# Substitutions in a nanobody designed against deazaflavin-dependent nitroreductase

The target was deazaflavin-dependent nitroreductase from Actinomycetes.

Target sequence: MAYLRIDGKLIVIGSFAGADVNPAWVHNLRANPAAHVEIGTESFDVIARELPPAERDAAFPKITAAAPGFGDYQAKTTRVIPLFELQPTN

Starting nanobody, numbered sequentially rather than by an antibody scheme: QVQLVESGGGLVQAGGSLRLSCAASESTYRLIAMGWFRQAPGPEREFVATIFFGAGLRYYRNSVKGRFTISRDNAKNTVYLQMNNMKPEDTAVYYCAADAHDKGDTPRDRAYWGQGTQVTVSS

The predicted pose of the binder on its target:
């Protein structure tokens, strides 16, 4: 699973494959939203914000346009895949 | 089912370094992410670091940034936690965790946990 840049925002996809329980790292982002992130050669402090349902639904078509295989993955599960925006601090 | 085996724990003086390893068993699953949590004496298990296997995105608890580095051996289902400049508050049982897609007859994403390895930092 990867990150995506959507409308200038860094989005991380929080779950895969219709799991009956959230993965450990989803619980981690919810409990510890203030974090330090490394991507390639960049590093920065962030606050992880889980997108509310309306915002998630609006973002989902943009995510599937950028990563079409993810749309197929969501279609194979009844579980709503959570999305997190990583908001740089400072 | 994924089995996780931690190693590399032990006793270290403040300011010292340790490297933890976590090997995931070979199986019919696909690993999504692996990471480290820790539990000091008391009720809380706290997040330390996670690496996502796709793009190599890494997350750290702020209190360990600049001191701890999570990494992965791409040829193995193994992640490492390099812990430098260790402090007494880093003393805990460190647990490896993995999120995986299980390819069995009822495939599901699952969270898996290791047995833990003790890390003790003396002042």
């Amino acid at each position: 699973m990867a990150y995506l840049r959507i409308d200038g925002k860094l989005i991380v996809i929080g779950s895969f494959a219709g799991a009956d329980v959230n993965p450990a790292w989803v619980h981690n982002l919810r409990a510890n939203p203030a974090a330090h992130v490394e991507i390639g050669t960049e590093s920065f402090d962030v606050i992880a914000r889980e997108l509310p349902p309306a915002e998630r639904d609006a973002a989902f078509p943009k995510i599937t346009a950028a990563a079409p295989g993810f749309g197929d993955y969501q279609a194979k599960t009844t579980r709503v895949i959570p999305l997190f925006e990583l908001q740089p601090t400072n | 089912q994924v089995q996780l085996v931690e190693s590399g724990g032990g006793l270290v003086q403040a300011g010292g370094s340790l490297r933890l390893s976590c090997a995931a068993s070979e199986s019919t699953y696909r690993l999504i992410a692996m990471g480290w949590f820790r539990q000091a004496p008391g009720p809380e298990r706290e997040f330390v670091a996670t690496i996502f296997f796709g793009a190599g995105l890494r997350y750290y608890r702020n209190s360990v940034k600049g001191r701890f580095t999570i990494s992965r051996d791409n040829a193995k289902n193994t992640v490492y936690l390099q812990m430098n400049n260790m402090k007494p508050e880093d003393t805990a049982v460190y647990y490896c965790a993995a999120d995986a897609h299980d390819k069995g007859d009822t495939p599901r994403d699952r969270a898996y946990w290791g047995q833990g390895t003790q890390v003790t930092v003396s002042s």

All structures and binding effects here are model predictions, and experiments might show something different.

## 1. T50N + A55V + Y59P

In the nanobody's CDR2, Thr50 grazed the target's Asn28, Ala55 rested on its Tyr3, and Tyr59 lay against its Leu29, Ala35 and Val37. The mutant came out behind its parent, the starting design, in the prediction. It could not be placed reliably on the target. Proline removes a large ring and restricts the backbone, making Y59P a plausible cause, though it was not tested alone.

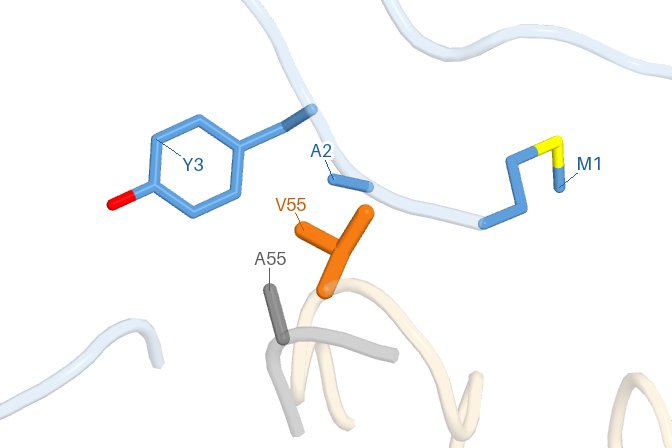
A55V overlaid on the parent's pose near Met1, Ala2 and Tyr3, with the old side chain gray, the new one orange and target residues blue. Each close-up shows one of several predicted models, with close polar atoms joined by dashes; the discussion ignores those that don't recur across predictions.

## 2. L57F

Leu57 of CDR2 sat against the target's hydrophobic Val37 and Ile39. With phenylalanine there, the design came out behind in the prediction. Its binding mode was uncertain, perhaps because a broad, rigid ring fits this patch poorly.

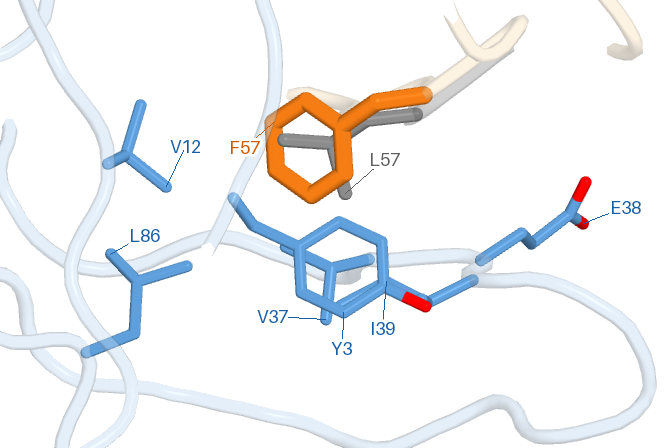
L57F with target residues including Tyr3, Val37, Ile39 and Leu86.

## 3. G56K

Gly56 of CDR2 made only glancing contact with the target's Glu38. The lysine mutant came out about level in the prediction and was not kept. Lys56 brushed the target's Glu38, Ile39 and Gly40 but formed no salt bridge, so its charge apparently went unused.

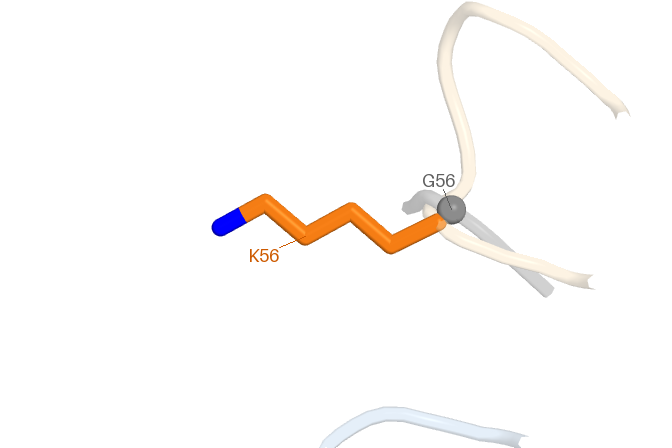
G56K, with no target residue near enough to be drawn.

## 4. R30S + F53I + D109V

Arg30 in CDR1 and Phe53 in CDR2 had no steady target contacts. Asp109 in CDR3 lay against the target's Phe16 and hydrogen-bonded to its backbone and to Tyr73. In the prediction, this mutant came out behind. No dependable pose emerged. Valine cannot make those side-chain hydrogen bonds, but the other substitutions may also have disturbed the loops.

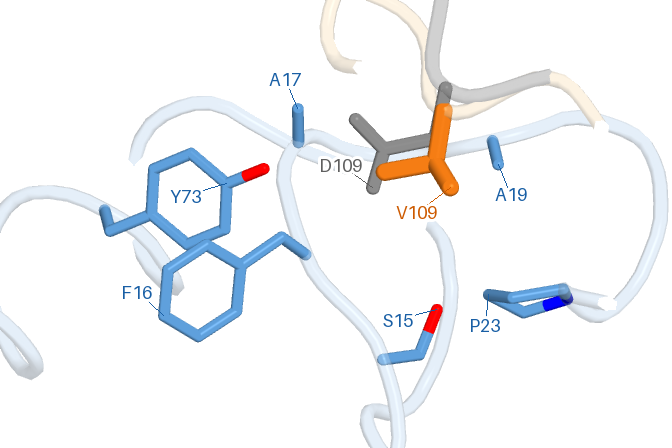
D109V overlaid on the parent's pose, with target residues including Phe16 and Tyr73.

## 5. A55Y + R108K + D109F

Ala55 touched the target's Tyr3, Arg108 of CDR3 formed a salt bridge with its Asp20, and Asp109 bonded to its Phe16 backbone and Tyr73. The combination came out behind in the prediction, without a trustworthy pose. Crowding by the new rings or the loss of polar bonds could have been responsible.

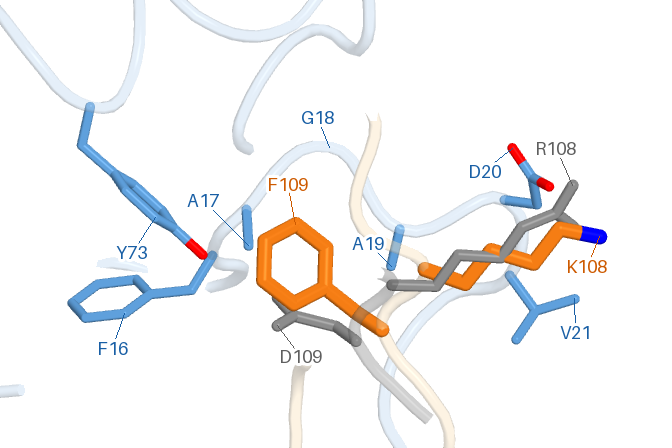
D109F and R108K overlaid on the parent's pose near the target's Phe16, Asp20 and Tyr73.

## 6. A55E

Ala55 offered just a methyl group to the target's Tyr3. Glutamate came out ahead in the prediction, and this mutant became the parent. Glu55 still rested on Tyr3, with no new hydrogen bond or salt bridge. Its longer stem may have covered the ring better while leaving the charge in water.

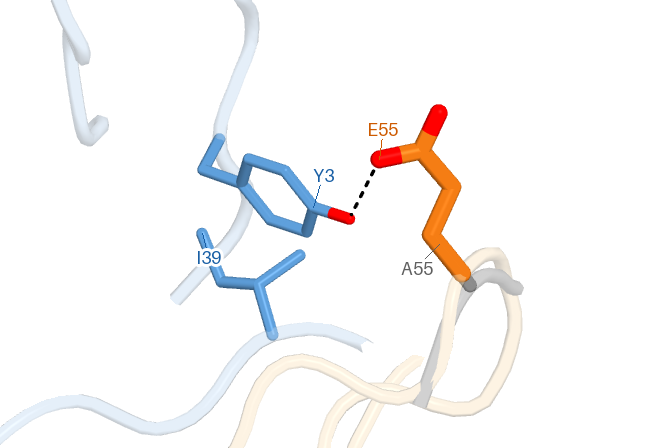
A55E beside the target's Tyr3 and Ile39, with the old binder overlaid on the new pose.

## 7. T50L + G56R + A111F

In the new parent, Thr50 grazed the target's Trp25, Gly56 grazed its Glu38, and Ala111 of CDR3 rested on its Ala17. The prediction had this mutant coming out behind. The pose shifted, bringing Leu50 against the target's Trp25 and Phe111 against its Ala24, while Arg56 only skimmed Glu38. These contacts do not explain the setback.

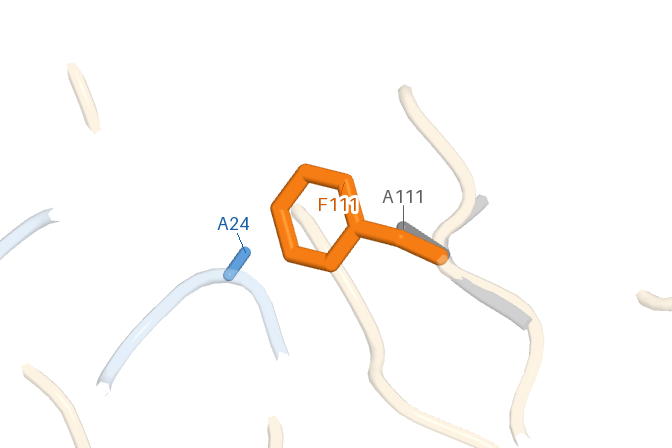
A111F beside the target's Ala24, with the old binder overlaid on the new pose.

## 8. L57M + R108Q + A111Y

Leu57 lay against the target's Tyr3, Val37 and Ile39, Arg108 now only brushed its Lys76, and Ala111 touched its Ala17. This mutant came out far ahead in the prediction and became the parent.

In a shifted pose, Met57 kept leucine's partners and also reached the target's Met1 and Leu86. Tyr111 settled on the target's helical Ala24 and Asn28, and Gln108 lightly touched its Phe16, Val21 and Asn22. The nanobody's Ile32 gained contact with Phe16, its Asp109 with His27, and its Tyr59 hydrogen-bonded to the Pro33 backbone. Flexible methionine may follow the hydrophobic patch better than leucine or phenylalanine, but the gain belongs to the substitutions jointly.

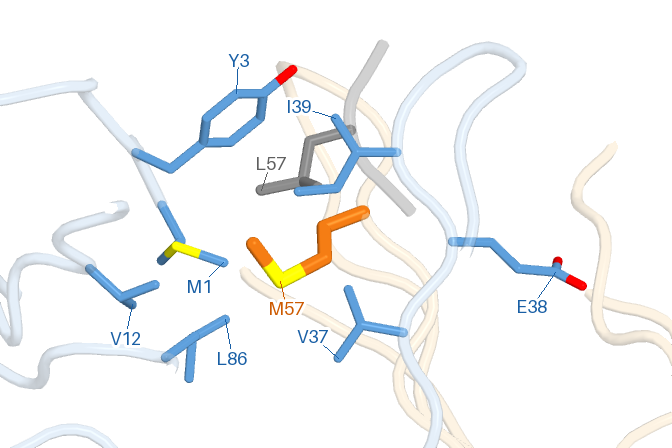
L57M with the target's Met1, Tyr3, Val12, Val37, Ile39 and Leu86.

## 9. D109E

Asp109 now rested against the target's His27. Lengthening it by one carbon produced a mutant that came out far behind in the prediction. Glu109 hydrogen-bonded to the target's Ser15 instead, and the pose moved. The nanobody's Ile32, Phe47 and Phe52 lost the target's Phe16, Asn32 and Trp25, respectively. New contacts, including a hydrogen bond from the nanobody's Glu55 to Tyr3, apparently did not compensate.

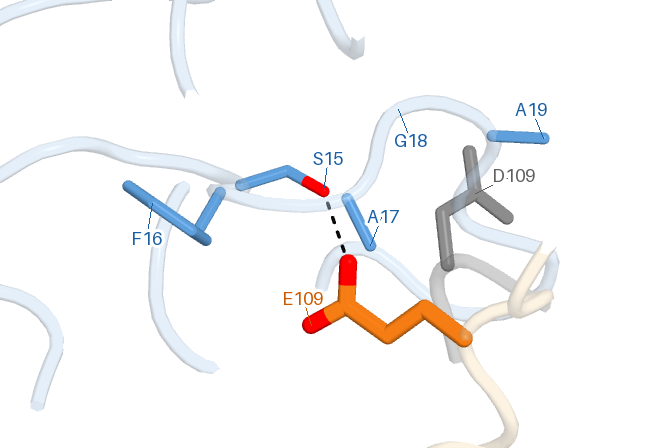
D109E near the target's Ser15, Phe16 and Ala17, with the old binder overlaid on the new pose.

## 10. R110H

Arg110 of CDR3 made only slight contact with the target's Ala24. The histidine mutant came out far behind in the prediction. His110 found no steady partner, and the nanobody shifted, losing contacts between its Ile32, Phe47 and Met57 and the target's Phe16, Asn32 and Met1, while gaining others. Arginine may have mattered by supporting the loop's shape.

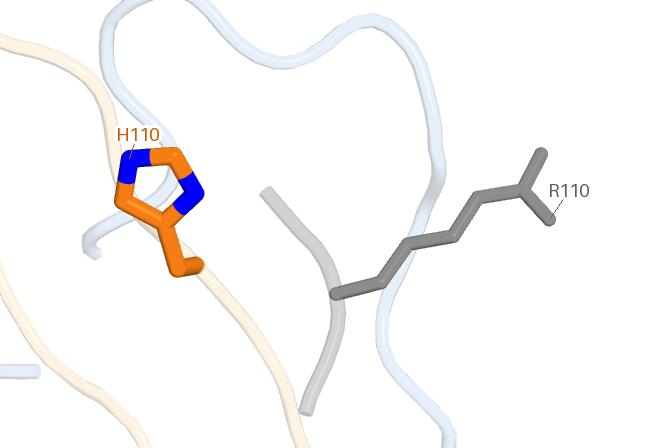
R110H, with the old binder overlaid on the new pose and no target residue near enough to be drawn.

## 11. A100I

Ala100 of CDR3 just grazed the target's Phe16. In the prediction, isoleucine came out far behind. Ile100 had no steady target contact, and in the altered pose the nanobody's Phe47 and Tyr59 lost their interactions with the target's Asn32. A bulky, branched side chain may have pushed CDR3 out of position.

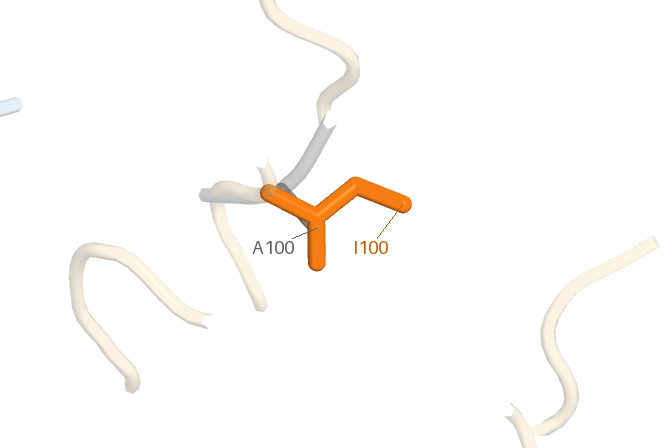
A100I, with the old binder overlaid on the new pose and no target residue close enough to show.

## 12. R30E + R110A + Y111F

Arg30 and Arg110 lightly touched the target's Ala17 and Ala24, respectively, while Tyr111 lay on its Ala24 and Asn28. Together, the substitutions came out far behind in the prediction. The pose shifted: Glu30 had no steady partner, Ala110 skimmed the target's Ala17, and Phe111 sat on its Pro23 and Ala24, away from Asn28. Given the R110H result, losing Arg110 may have contributed, so the missing tyrosine hydroxyl cannot be singled out.

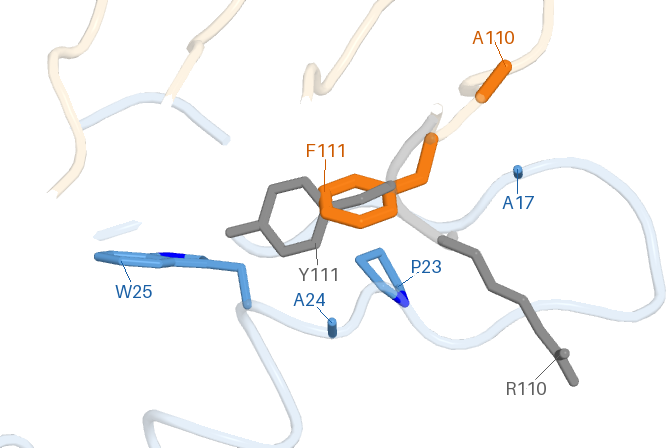
Y111F and R110A near the target's Ala17, Pro23, Ala24 and Trp25, with the old binder overlaid on the new pose.

## 13. F52V + Y59N + Y111W

Phe52 of CDR2 contacted the target's Met1 and Trp25, and Tyr111 its Ala24 and Asn28. Tyr59 covered the target's Leu29, Ala35 and Val37 and hydrogen-bonded to the backbone of Asn32 and Pro33. This mutant came out far behind in the prediction and could not be positioned with confidence. Removing the rings at 52 and 59 probably stripped away much hydrophobic contact, leaving tryptophan's own effect unknown.

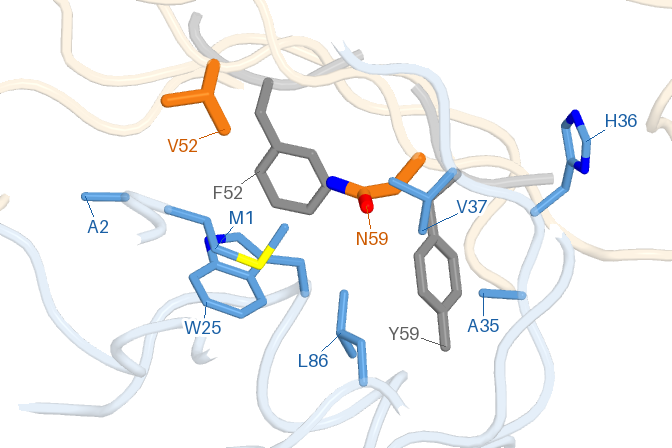
Y59N and F52V with target residues including Met1, Trp25, Ala35 and Val37.

## 14. T50H

Thr50 only brushed the target's Asn28. Histidine came out ahead in the prediction and was carried forward into the parent. His50 lightly touched the target's Trp25, Asn28 and Leu29, while the nanobody's Met57 lost contact with Met1. A polar ring might fill space beside this partly polar helix, though such faint contacts explain little.

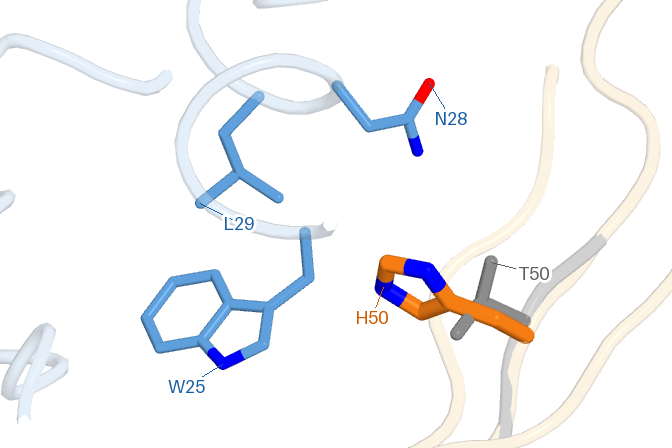
T50H with the target's Trp25, Asn28 and Leu29.

## 15. E55D

Glu55 lay against the target's Tyr3. Shortened to aspartate, it came out far behind in the prediction. Asp55 still touched Tyr3, but the nanobody's Ile32 lost the target's Pro23 and Trp25. Since the charge was unchanged, glutamate's length probably mattered, although the link to Ile32 was unclear.

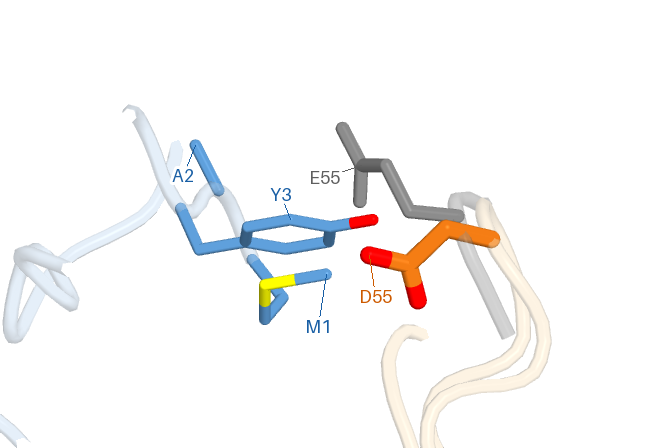
E55D with the target's Met1, Ala2 and Tyr3.

## 16. D109E

In the His50 parent, Asp109 contacted the target's Val21 and His27. Glutamate came out about even in the prediction and was not retained. Glu109 kept those contacts and hydrogen-bonded to the target's His27 and Asn22 backbone, while the nanobody's Tyr111 lost Asn28, a trade that may have balanced out. The same substitution had been costly with Thr50, so its effect depended on the parent.

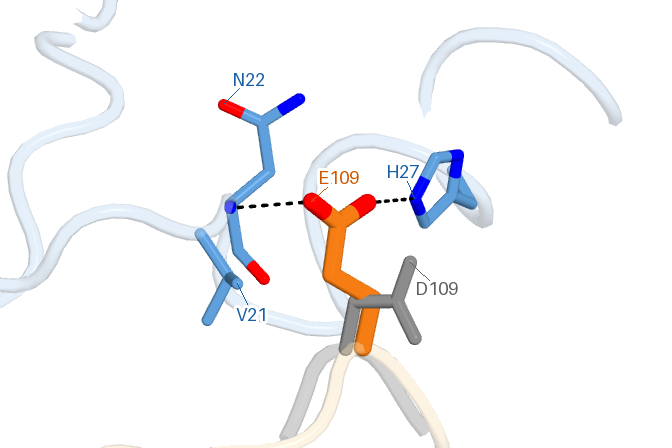
D109E with the target's Val21, Asn22 and His27.

## 17. G54S + R58K + D109E

In CDR2, Gly54 had no steady partner, and Arg58 held the target's Glu38 through both a backbone hydrogen bond and a salt bridge. Asp109 touched the target's Val21 and His27. The mutant came out roughly level in the prediction, so the parent stayed.

Ser54 bonded to the target's Met1 backbone, Glu109 again bonded to its Asn22 and His27, and Lys58 kept the backbone bond but not the salt bridge. The nanobody's Tyr60 lost its hydrogen bond to Glu38, and its Ile32 lost Pro23 and Trp25. Gains and losses may have cancelled.

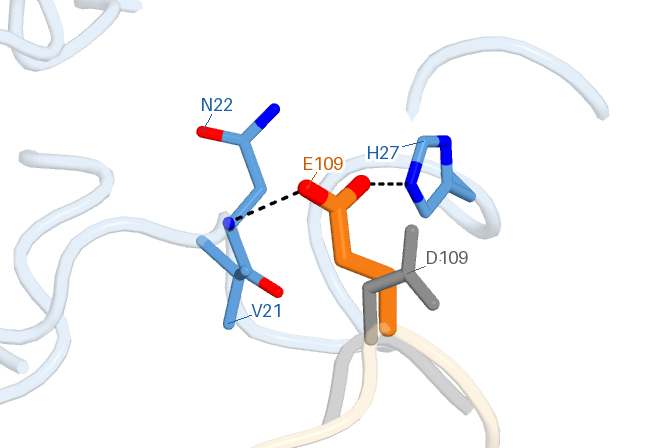
D109E in the combined mutant, with the target's Val21, Asn22 and His27.

## 18. G56L

Gly56 still just skimmed the target's Glu38. Leucine came out about level in the prediction and was not adopted. Like lysine earlier, it only brushed the target's Glu38, Ile39 and Gly40, suggesting that a side chain here has little to grip.

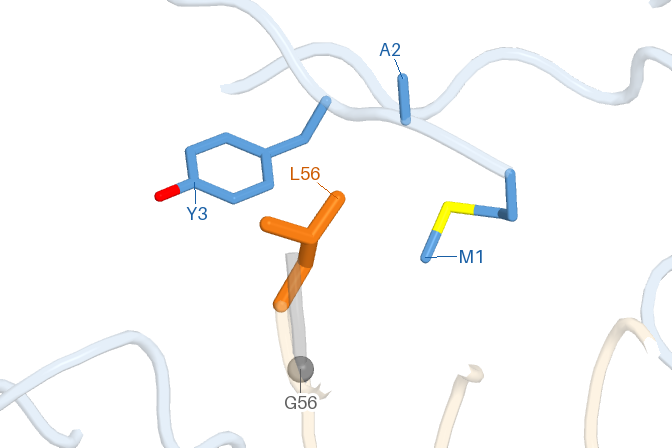
G56L with the target's Met1, Ala2 and Tyr3.

## What the predictions favor for this target

The best design was mutant 14, carrying T50H + A55E + L57M + R108Q + A111Y. It came out far ahead of the start in the prediction, with a confidently modelled interface.

Final nanobody: QVQLVESGGGLVQAGGSLRLSCAASESTYRLIAMGWFRQAPGPEREFVAHIFFGEGMRYYRNSVKGRFTISRDNAKNTVYLQMNNMKPEDTAVYYCAADAHDKGDTPQDRYYWGQGTQVTVSS

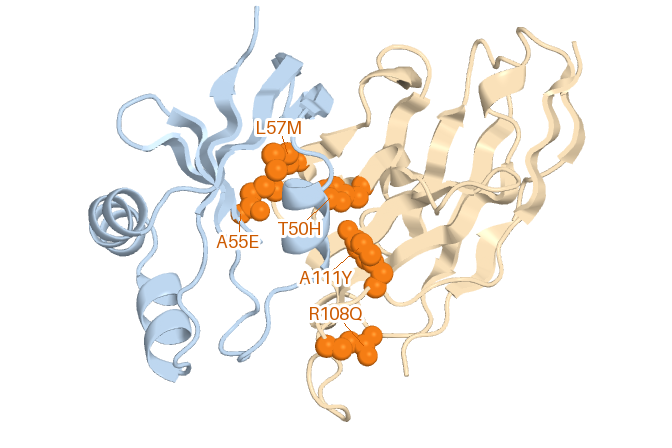
The final complex, with the target pale blue, the nanobody pale orange and side chains that differ from the start as orange spheres.

The predictions favor a binder that pairs with the target's strand at His36 and Glu38. The nanobody's Arg58 and Tyr60 supplied backbone hydrogen bonds there, supported by Asn62 and by a salt bridge from Lys65 to the target's Asp45. Next to this, they favor flexible methionine at binder position 57 for the patch formed by the target's Tyr3, Val12, Val37, Ile39 and Leu86, and the longer acid, glutamate, at 55 against Tyr3.

The target's helix from Ala24 to Leu29 was covered largely by rings: the nanobody's Phe47, Phe52, Tyr59 and Tyr111, with His50 lightly alongside. The nanobody's Ile32 added hydrophobic contact with Phe16, Pro23 and Trp25, and its Asp99 hydrogen-bonded to the Ala24 and Trp25 backbone. Several of these positions were never varied, and Met57 and Tyr111 arrived together with Gln108, so their separate contributions remain uncertain.

Binder position 56 tolerated lysine or leucine without benefit, and 109 accepted either acid once His50 was present. The predictions argue against phenylalanine at 57, aspartate at 55 and, less directly, removing the rings at 52 and 59. They also favor leaving a small alanine at 100 and arginine at 110, where replacements carried a large predicted cost even though the original residues hardly touched the target.